Nanobody design against bacterial phosphoribosyl-ATP pyrophosphatase

The target is bacterial phosphoribosyl-ATP pyrophosphatase: MLVEPKGPACHTGSYSCFSSADAGFKESEPDPDRYAILTELQNVIAQREKEMPKDAYTTYLFEKGVDKILKKVGEEAGEVIIAAKNRDPEELKWESADLLYHLLVLLQEQKLPFDEVLSVLKERHSK

The starting nanobody, numbered sequentially along its chain, is: QVQLAESGGGLVQPGGSLRLSCSASGGELMDYNTGWYRQAPGKQRELVASIVDPILGITNYADSVKGRFTISRDNVEKRVYLEMNNLKPEDTAVYYCNAWTKHVNYWGQGTQVTVSS

Predicted complex (target, then binder):
Amino acid sequence: MLVEPKGPACHTGSYSCFSSADAGFKESEPDPDRYAILTELQNVIAQREKEMPKDAYTTYLFEKGVDKILKKVGEEAGEVIIAAKNRDPEELKWESADLLYHLLVLLQEQKLPFDEVLSVLKERHSK
Amino acid sequence: QVQLAESGGGLVQPGGSLRLSCSASGGELMDYNTGWYRQAPGKQRELVASIVDPILGITNYADSVKGRFTISRDNVEKRVYLEMNNLKPEDTAVYYCNAWTKHVNYWGQGTQVTVSS
Repeated sequence: MLVEPKGPACHTGSYSCFSSADAGFKESEPDPDRYAILTELQNVIAQREKEMPKDAYTTYLFEKGVDKILKKVGEEAGEVIIAAKNRDPEELKWESADLLYHLLVLLQEQKLPFDEVLSVLKERHSK
Repeated sequence: QVQLAESGGGLVQPGGSLRLSCSASGGELMDYNTGWYRQAPGKQRELVASIVDPILGITNYADSVKGRFTISRDNVEKRVYLEMNNLKPEDTAVYYCNAWTKHVNYWGQGTQVTVSS
């Protein structure tokens, strides 16, 4: 007969393993790489640049070229500024996501790996 | 300044199919949220289908057309389509292309769809 040394982790003030919306941090770790979405988007954007699928918005961006992509980056940055000035956290969340997305598209168009940007940030932080 | 043009309307028997197309001049259609509205005689204009958020491509449908109509974007041809299948007499209306952002809202001139025996 086995002794259970610890109860299942879901019981102790835990997080979303209460299947729904619970935000416990002990059991199933919150995704230990919660930024993996950035890598996934990089890969999707790179594949879409290669394939140019009709149903992907990135196809339009890559066809129009760098000037269009730069315009989108500027526009989304402007929307982030406005949302922050308005103290509108929902709008700020959406516009920040849009800005990040278009930055990743720009990096792909320029053939600059996102890891190069991360390396700069990492070096700056360690100083 | 942006002008929207619809095409593909016409007369069709019940159960038939049509494909509406929308394009823009004076601007880039792919920069906008897009949708199809319709207006039957004596009724208010109503949403049929939309694609909002160009990045996510979130589609919405009126309950009366779910499963029969499909909205889509072609980012190469820069067109928005409404595939209409299993058409019914109550689908008879003028169909309008709509393109909008938080700041602007544009409408096409409309295309007539008539579903009749």

All structures and binding effects described here are computed predictions that have not been tested experimentally.

Round 1 changes the nanobody's Pro54 to Gly and Ile55 to Val, both in CDR2, and the predicted effect is negative. Gly54 only grazes target Tyr57, against which the proline rests. Val55 keeps target Tyr57 and Tyr101 but loses His102, and the nanobody moves. Smaller side chains probably cover this aromatic surface less well. The starting design remains the parent sequence.

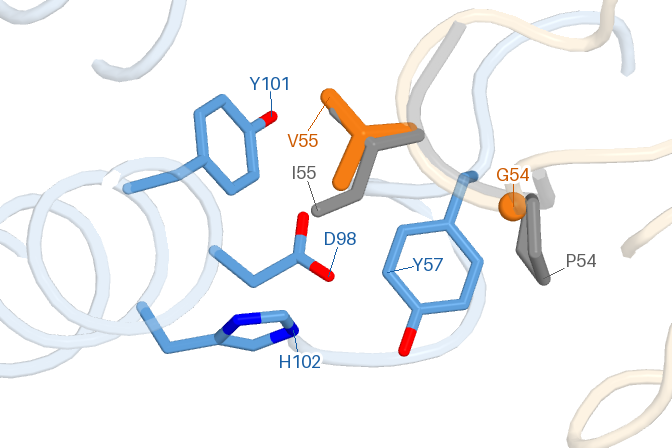
Pro54 to Gly and Ile55 to Val near target Tyr57, Tyr101 and His102, with old side chains gray, new ones orange and target residues blue. Each close-up shows one of several predicted models, with close polar atoms joined by dashes; the text counts only contacts that most of the models share.

Round 2, Glu28 to Asp in CDR1 with Lys102 to Arg in CDR3, is expected to hurt. Asp28 keeps the salt bridge to target Lys64 and adds a hydrogen bond to Tyr60. However, Lys102 pairs with target Glu79, Glu91 and Glu95, whereas the arginine, in an altered pose, retains only Glu91. This loss is the likelier cause, and both edits are dropped.

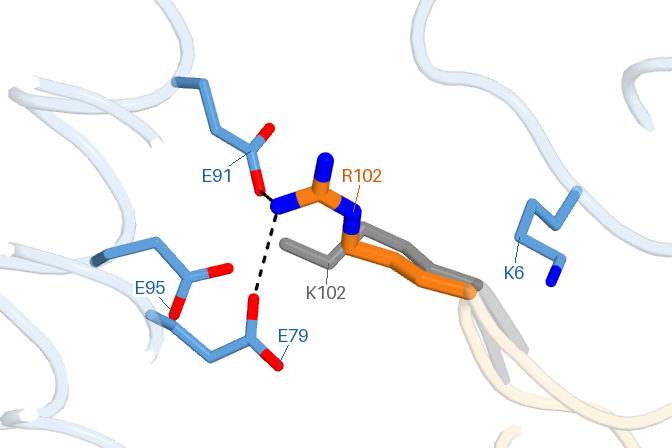
Lys102 to Arg near target Glu79, Glu91 and Glu95, with the parent overlaid on the new pose.

Round 3 combines Glu28 to Asp with Ile58 to Met and is predicted to be neutral. Asp28 again hydrogen-bonds to target Tyr60, while CDR2 position 58 makes no lasting contact with either side chain. Framework Asp74 loses its salt bridge to target Lys54, which may offset the new bond. The parent sequence stays.

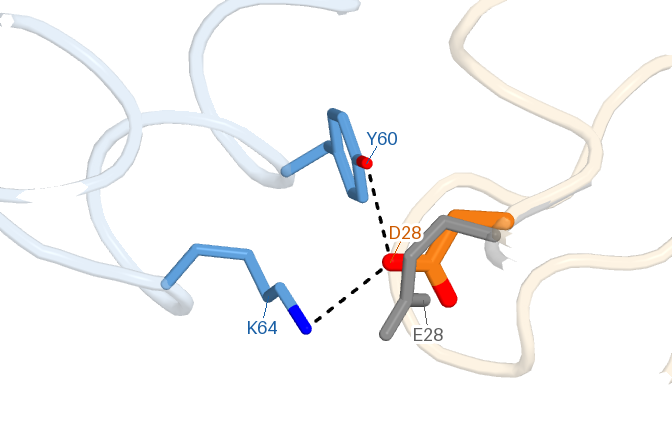
Glu28 to Asp beside target Tyr60 and Lys64.

In round 4, Asp31 to Trp and Pro54 to Trp are predicted to be strongly deleterious and are discarded. No reliable binding arrangement emerges. In the parent, CDR1 Asp31 hydrogen-bonds to target Tyr60 and pairs with Lys68. Tryptophan cannot supply that negative charge, and the bulky rings may also crowd the interface.

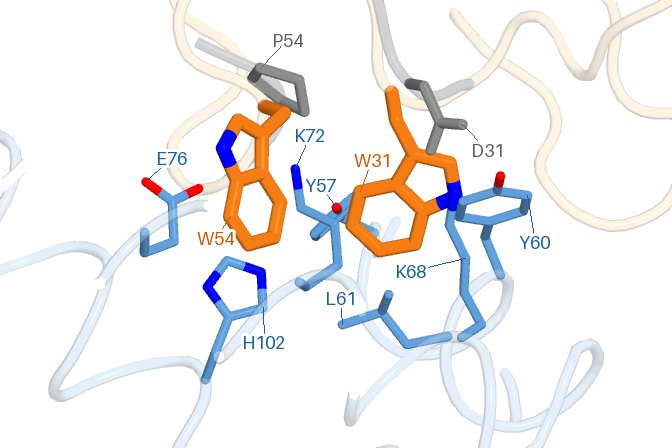
Asp31 to Trp and Pro54 to Trp, placed on the parent's pose near target Tyr57, Tyr60 and Lys68.

Round 5 pairs Glu28 to Asp with Leu56 to Ser, and the predicted effect is positive. Asp28 makes its hydrogen bond to target Tyr60 while holding Lys64, and CDR2 Ser56 gives up only a marginal contact with target Trp94. Since Asp28 also appears in rounds with no gain, it cannot take the credit alone. This variant becomes the parent sequence.

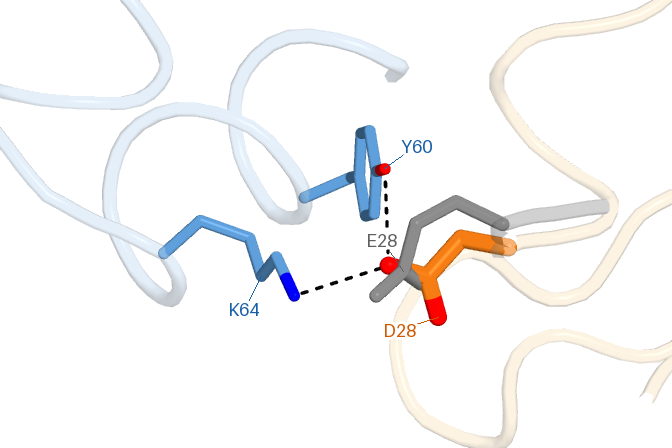
Glu28 to Asp beside target Tyr60 and Lys64, with the previous parent overlaid on the new pose.

With Asp31 to Glu and Lys102 to Arg, round 6 is predicted to bind much worse. Glu31 keeps target Tyr60 and Lys68 and reaches Lys72, but also approaches the like-charged Glu75. Arg102 trades target Glu79 for Asp98. The nanobody moves, and its framework Asn75 and Val76 lose packing against target Ala56 and Lys54. Preserving charge is apparently not enough, and neither edit is kept.

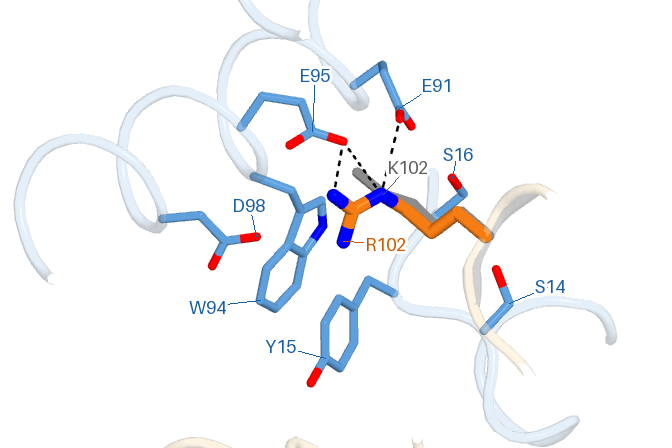
Lys102 to Arg near target Glu91, Glu95 and Asp98, with the parent overlaid on the new pose.

Round 7 changes Met30 to Ile and Asn33 to Thr in CDR1, which is expected to hurt. Ile30 adds target Tyr57 to the existing Tyr60 contact, while Thr33 still brushes target His11 but no longer Cys10. These small differences do not explain the decline. The parent sequence is retained.

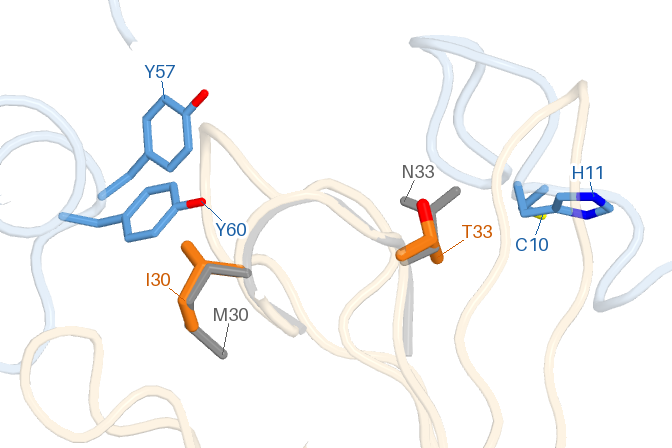
Met30 to Ile and Asn33 to Thr near target Cys10, His11, Tyr57 and Tyr60.

For round 8, Asp53 to Asn with Lys102 to Tyr, the predicted effect is strongly negative. The variant cannot be placed reliably on the target and is dropped. Asn53 removes a charge that sits near target Asp98 in the parent, but Tyr102 removes the positive charge facing the target's glutamate cluster, plausibly the greater change.

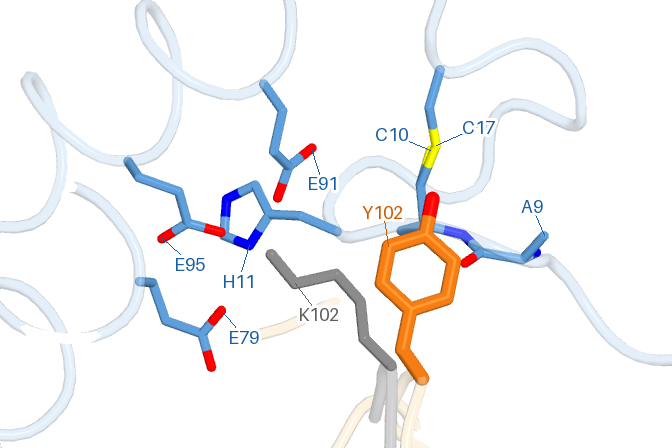
Lys102 to Tyr, placed on the parent's pose near target Glu79, Glu91 and Glu95.

Round 9, Asp28 to Glu with Met30 to Phe, is predicted to be deleterious and is not kept. Glu28 holds target Lys64 but loses the hydrogen bond to Tyr60. Phe30 spreads across target Asp55, Ala56, Tyr57 and Tyr60, yet the nanobody is displaced and its Asn75 loses hydrogen bonds to the backbone of target Lys54 and Ala56. The larger ring may gain contact at the framework's expense.

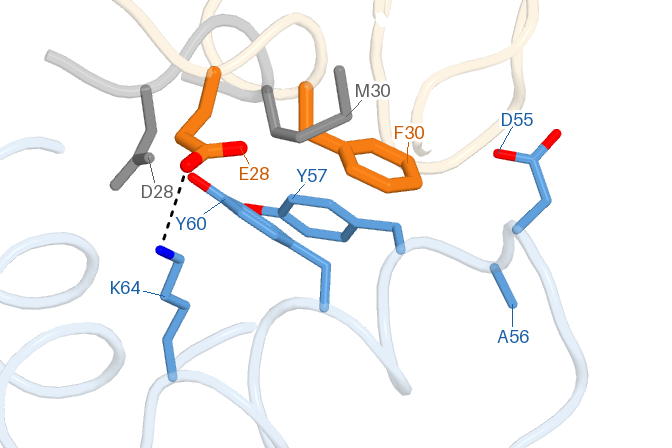
Asp28 to Glu and Met30 to Phe near target Ala56, Tyr57, Tyr60 and Lys64.

Round 10 introduces Asp28 to Phe and Asp53 to Lys, with little predicted change. In an adjusted pose, Phe28 lies against target Tyr60 and Lys64 without the former polar bonds. Lys53 meets target Trp94 and removes the like-charge pairing with Asp98. Gains and losses may cancel, and the parent sequence stands.

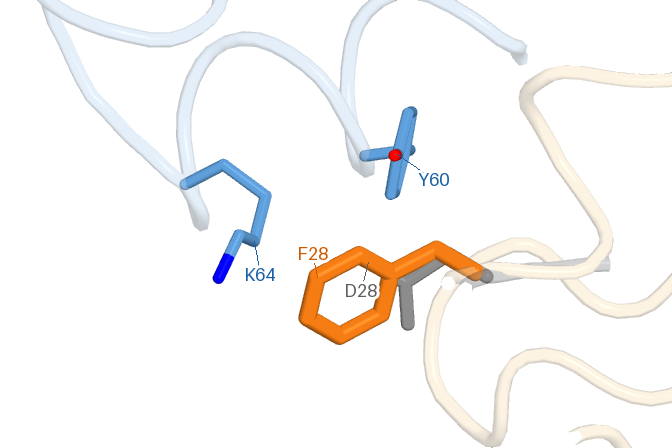
Asp28 to Phe beside target Tyr60 and Lys64.

In round 11, Asp28 to Asn and Asp53 to Leu are expected to hurt substantially. Asn28 loses target Lys64 and only skims Tyr60. Leu53 settles against target Tyr57, which the nanobody's Ile55 leaves, while its Pro54 moves onto target Asp98, Tyr101 and His102. Framework packing is also lost, suggesting that the rearranged CDR2 is a poor exchange. Both edits are dropped.

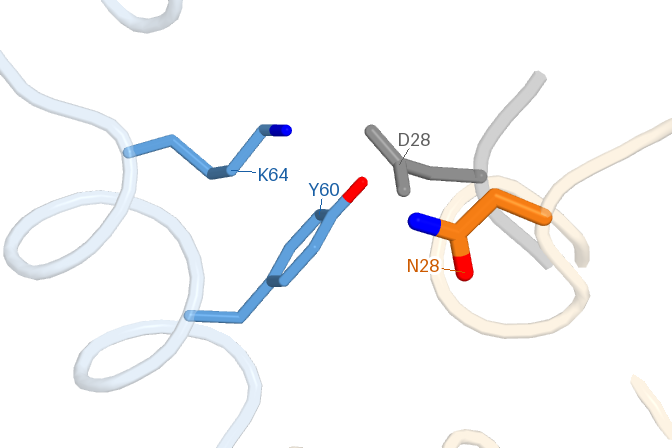
Asp28 to Asn beside target Tyr60 and Lys64.

Round 12 changes Lys102 to Arg and His103 to Arg in CDR3 and is predicted to bind worse. The nanobody repositions, with Arg102 pairing with target Asp88 and Glu91 but releasing Glu79 and Glu95. Arg103 replaces the histidine's hydrogen bond to target Glu79 with a salt bridge, which apparently does not compensate. The parent sequence is unchanged.

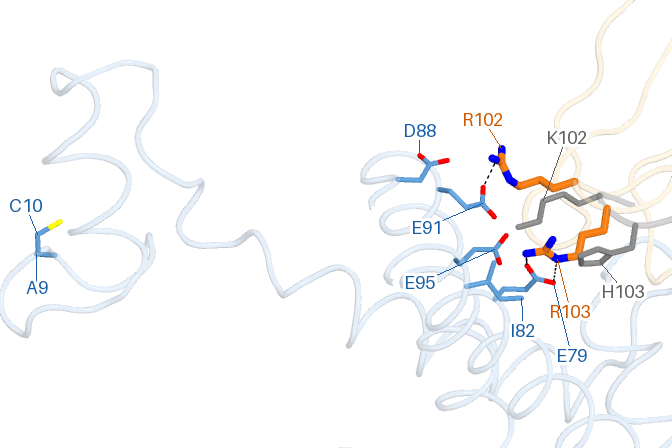
Lys102 to Arg and His103 to Arg near target Glu79, Asp88, Glu91 and Glu95.

Asp31 to Gly and Asp53 to Ser, in round 13, are predicted to be strongly deleterious and are set aside. Modeling yields no dependable complex. Glycine has no side chain to engage target Tyr60 and Lys68, a likely cause, although Ser53 may contribute.

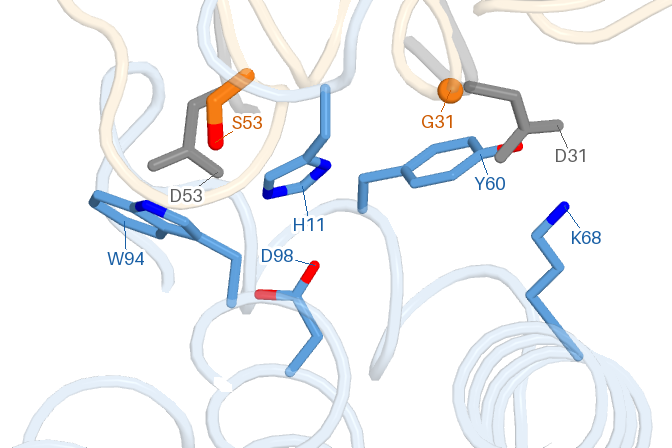
Asp31 to Gly and Asp53 to Ser, placed on the parent's pose near target Tyr60, Lys68 and Asp98.

Round 14, His103 to Asn with Asn105 to Ala in CDR3, is predicted to be neutral, so the parent sequence stays. The pose changes, Asn103 loses the hydrogen bond to target Glu79, and Ala105 remains at the fringe near target Pro5. The histidine's bond thus appears dispensable in this combination.

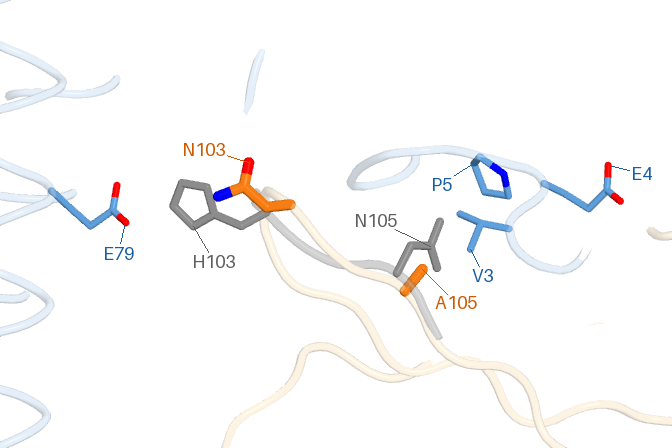
His103 to Asn and Asn105 to Ala near target Glu4, Pro5 and Glu79.

Round 15 combines Asp28 to Ser with Lys102 to Arg, and the predicted effect is negative. Ser28 still rests on target Tyr60 but forms neither the hydrogen bond to it nor the salt bridge to Lys64. Arg102 holds target Glu91 and Glu95 but again misses Glu79. Either loss could matter, and neither edit is retained.

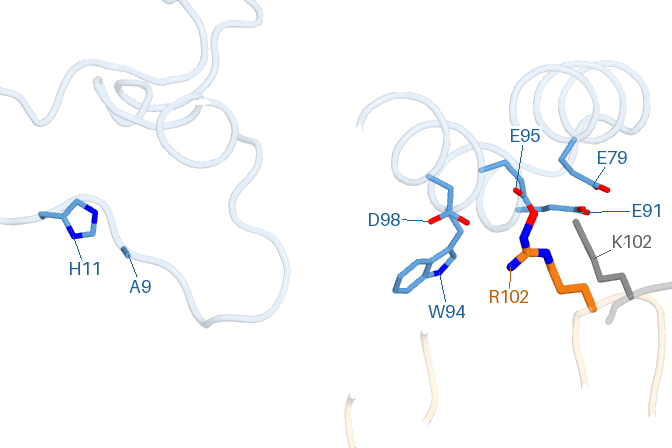
Lys102 to Arg near target Glu79, Glu91 and Glu95.

With Asp31 to Met and Asn33 to Trp, round 16 is predicted to bind far worse and is discarded. Its position on the target is uncertain. Methionine cannot reproduce the aspartate's polar bonds to target Tyr60 and Lys68, and tryptophan may be too large beside target Cys10 and His11.

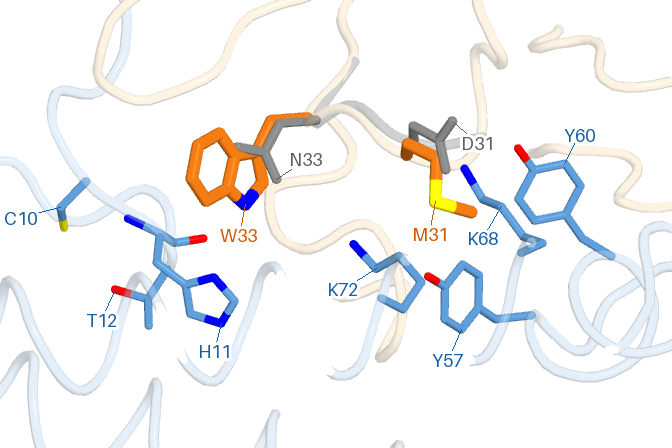
Asp31 to Met and Asn33 to Trp, placed on the parent's pose near target Cys10, His11, Tyr60 and Lys68.

Round 17, Met30 to Pro with Asp53 to Glu, is expected to help. Pro30 preserves the contact with target Tyr60 and may stiffen CDR1. Glu53 no longer sits close to target Asp98, instead brushing Cys10, His11 and Trp94, which may ease repulsion. The gain comes even though the nanobody's Pro54 loosens from target Tyr57 and its Lys78 approaches target Lys64. Both edits enter the parent sequence.

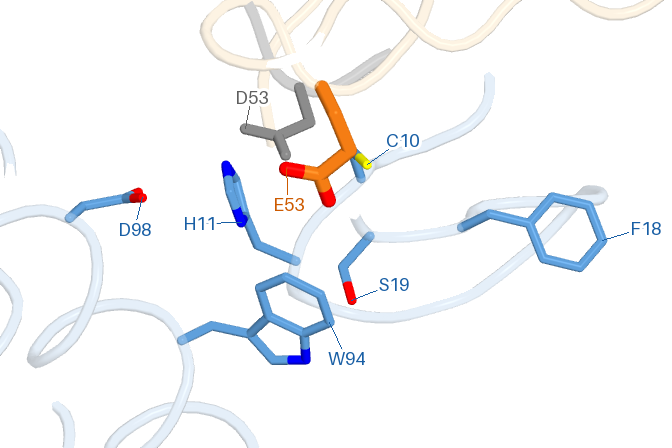
Asp53 to Glu near target Cys10, His11, Trp94 and Asp98.

Round 18 changes Pro54 to Ile and Val104 to Glu and is predicted to be beneficial. As the pose adjusts, Ile54 restores close contact with target Tyr57, while CDR3 position 104 has no stable contact before or after. The hydrophobic packing is the more visible explanation, though it is not isolated. Both edits are carried forward.

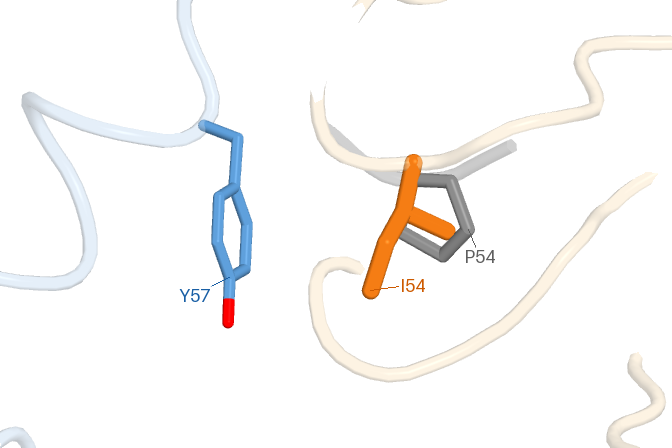
Pro54 to Ile beside target Tyr57.

The round 18 variant is the best design overall, with a confidently modeled interface and much better predicted binding than the start. It carries Asp28, Pro30, Glu53, Ile54, Ser56 and Glu104: QVQLAESGGGLVQPGGSLRLSCSASGGDLPDYNTGWYRQAPGKQRELVASIVEIISGITNYADSVKGRFTISRDNVEKRVYLEMNNLKPEDTAVYYCNAWTKHENYWGQGTQVTVSS

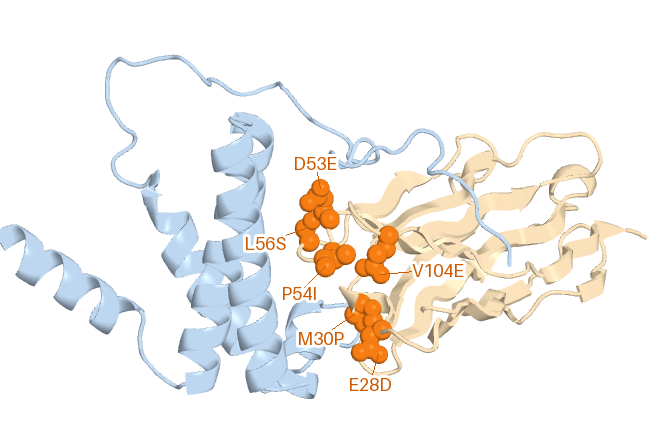
The final complex, with the target pale blue, the nanobody pale orange and side chains that differ from the start as orange spheres.

The predictions favor a nanobody that holds an aromatic surface between oppositely charged patches. In CDR1, they favor Asp31 against target Tyr60 and Lys68, Asp28 against target Tyr60 and Lys64, and a compact proline at position 30. In CDR2, they favor isoleucines at 54 and 55 over target Tyr57, Tyr101 and His102, with glutamate at 53 lying clear of target Asp98. In CDR3, they favor lysine at 102 to engage target Glu79, Glu91 and Glu95, while position 103 appears more tolerant. Framework residues 73 to 76 complete the interface along the target loop from Lys54 to Ala56.

Because edits come in pairs, these individual preferences remain inferences. Every variant that replaces the nanobody's Asp31 or Lys102 is predicted to bind worse, even when the charge is conserved. The predictions also argue against shrinking positions 54 and 55 together, adding tryptophan at 31, 33 or 54, and gaining loop contacts at the cost of the framework's hold on the target.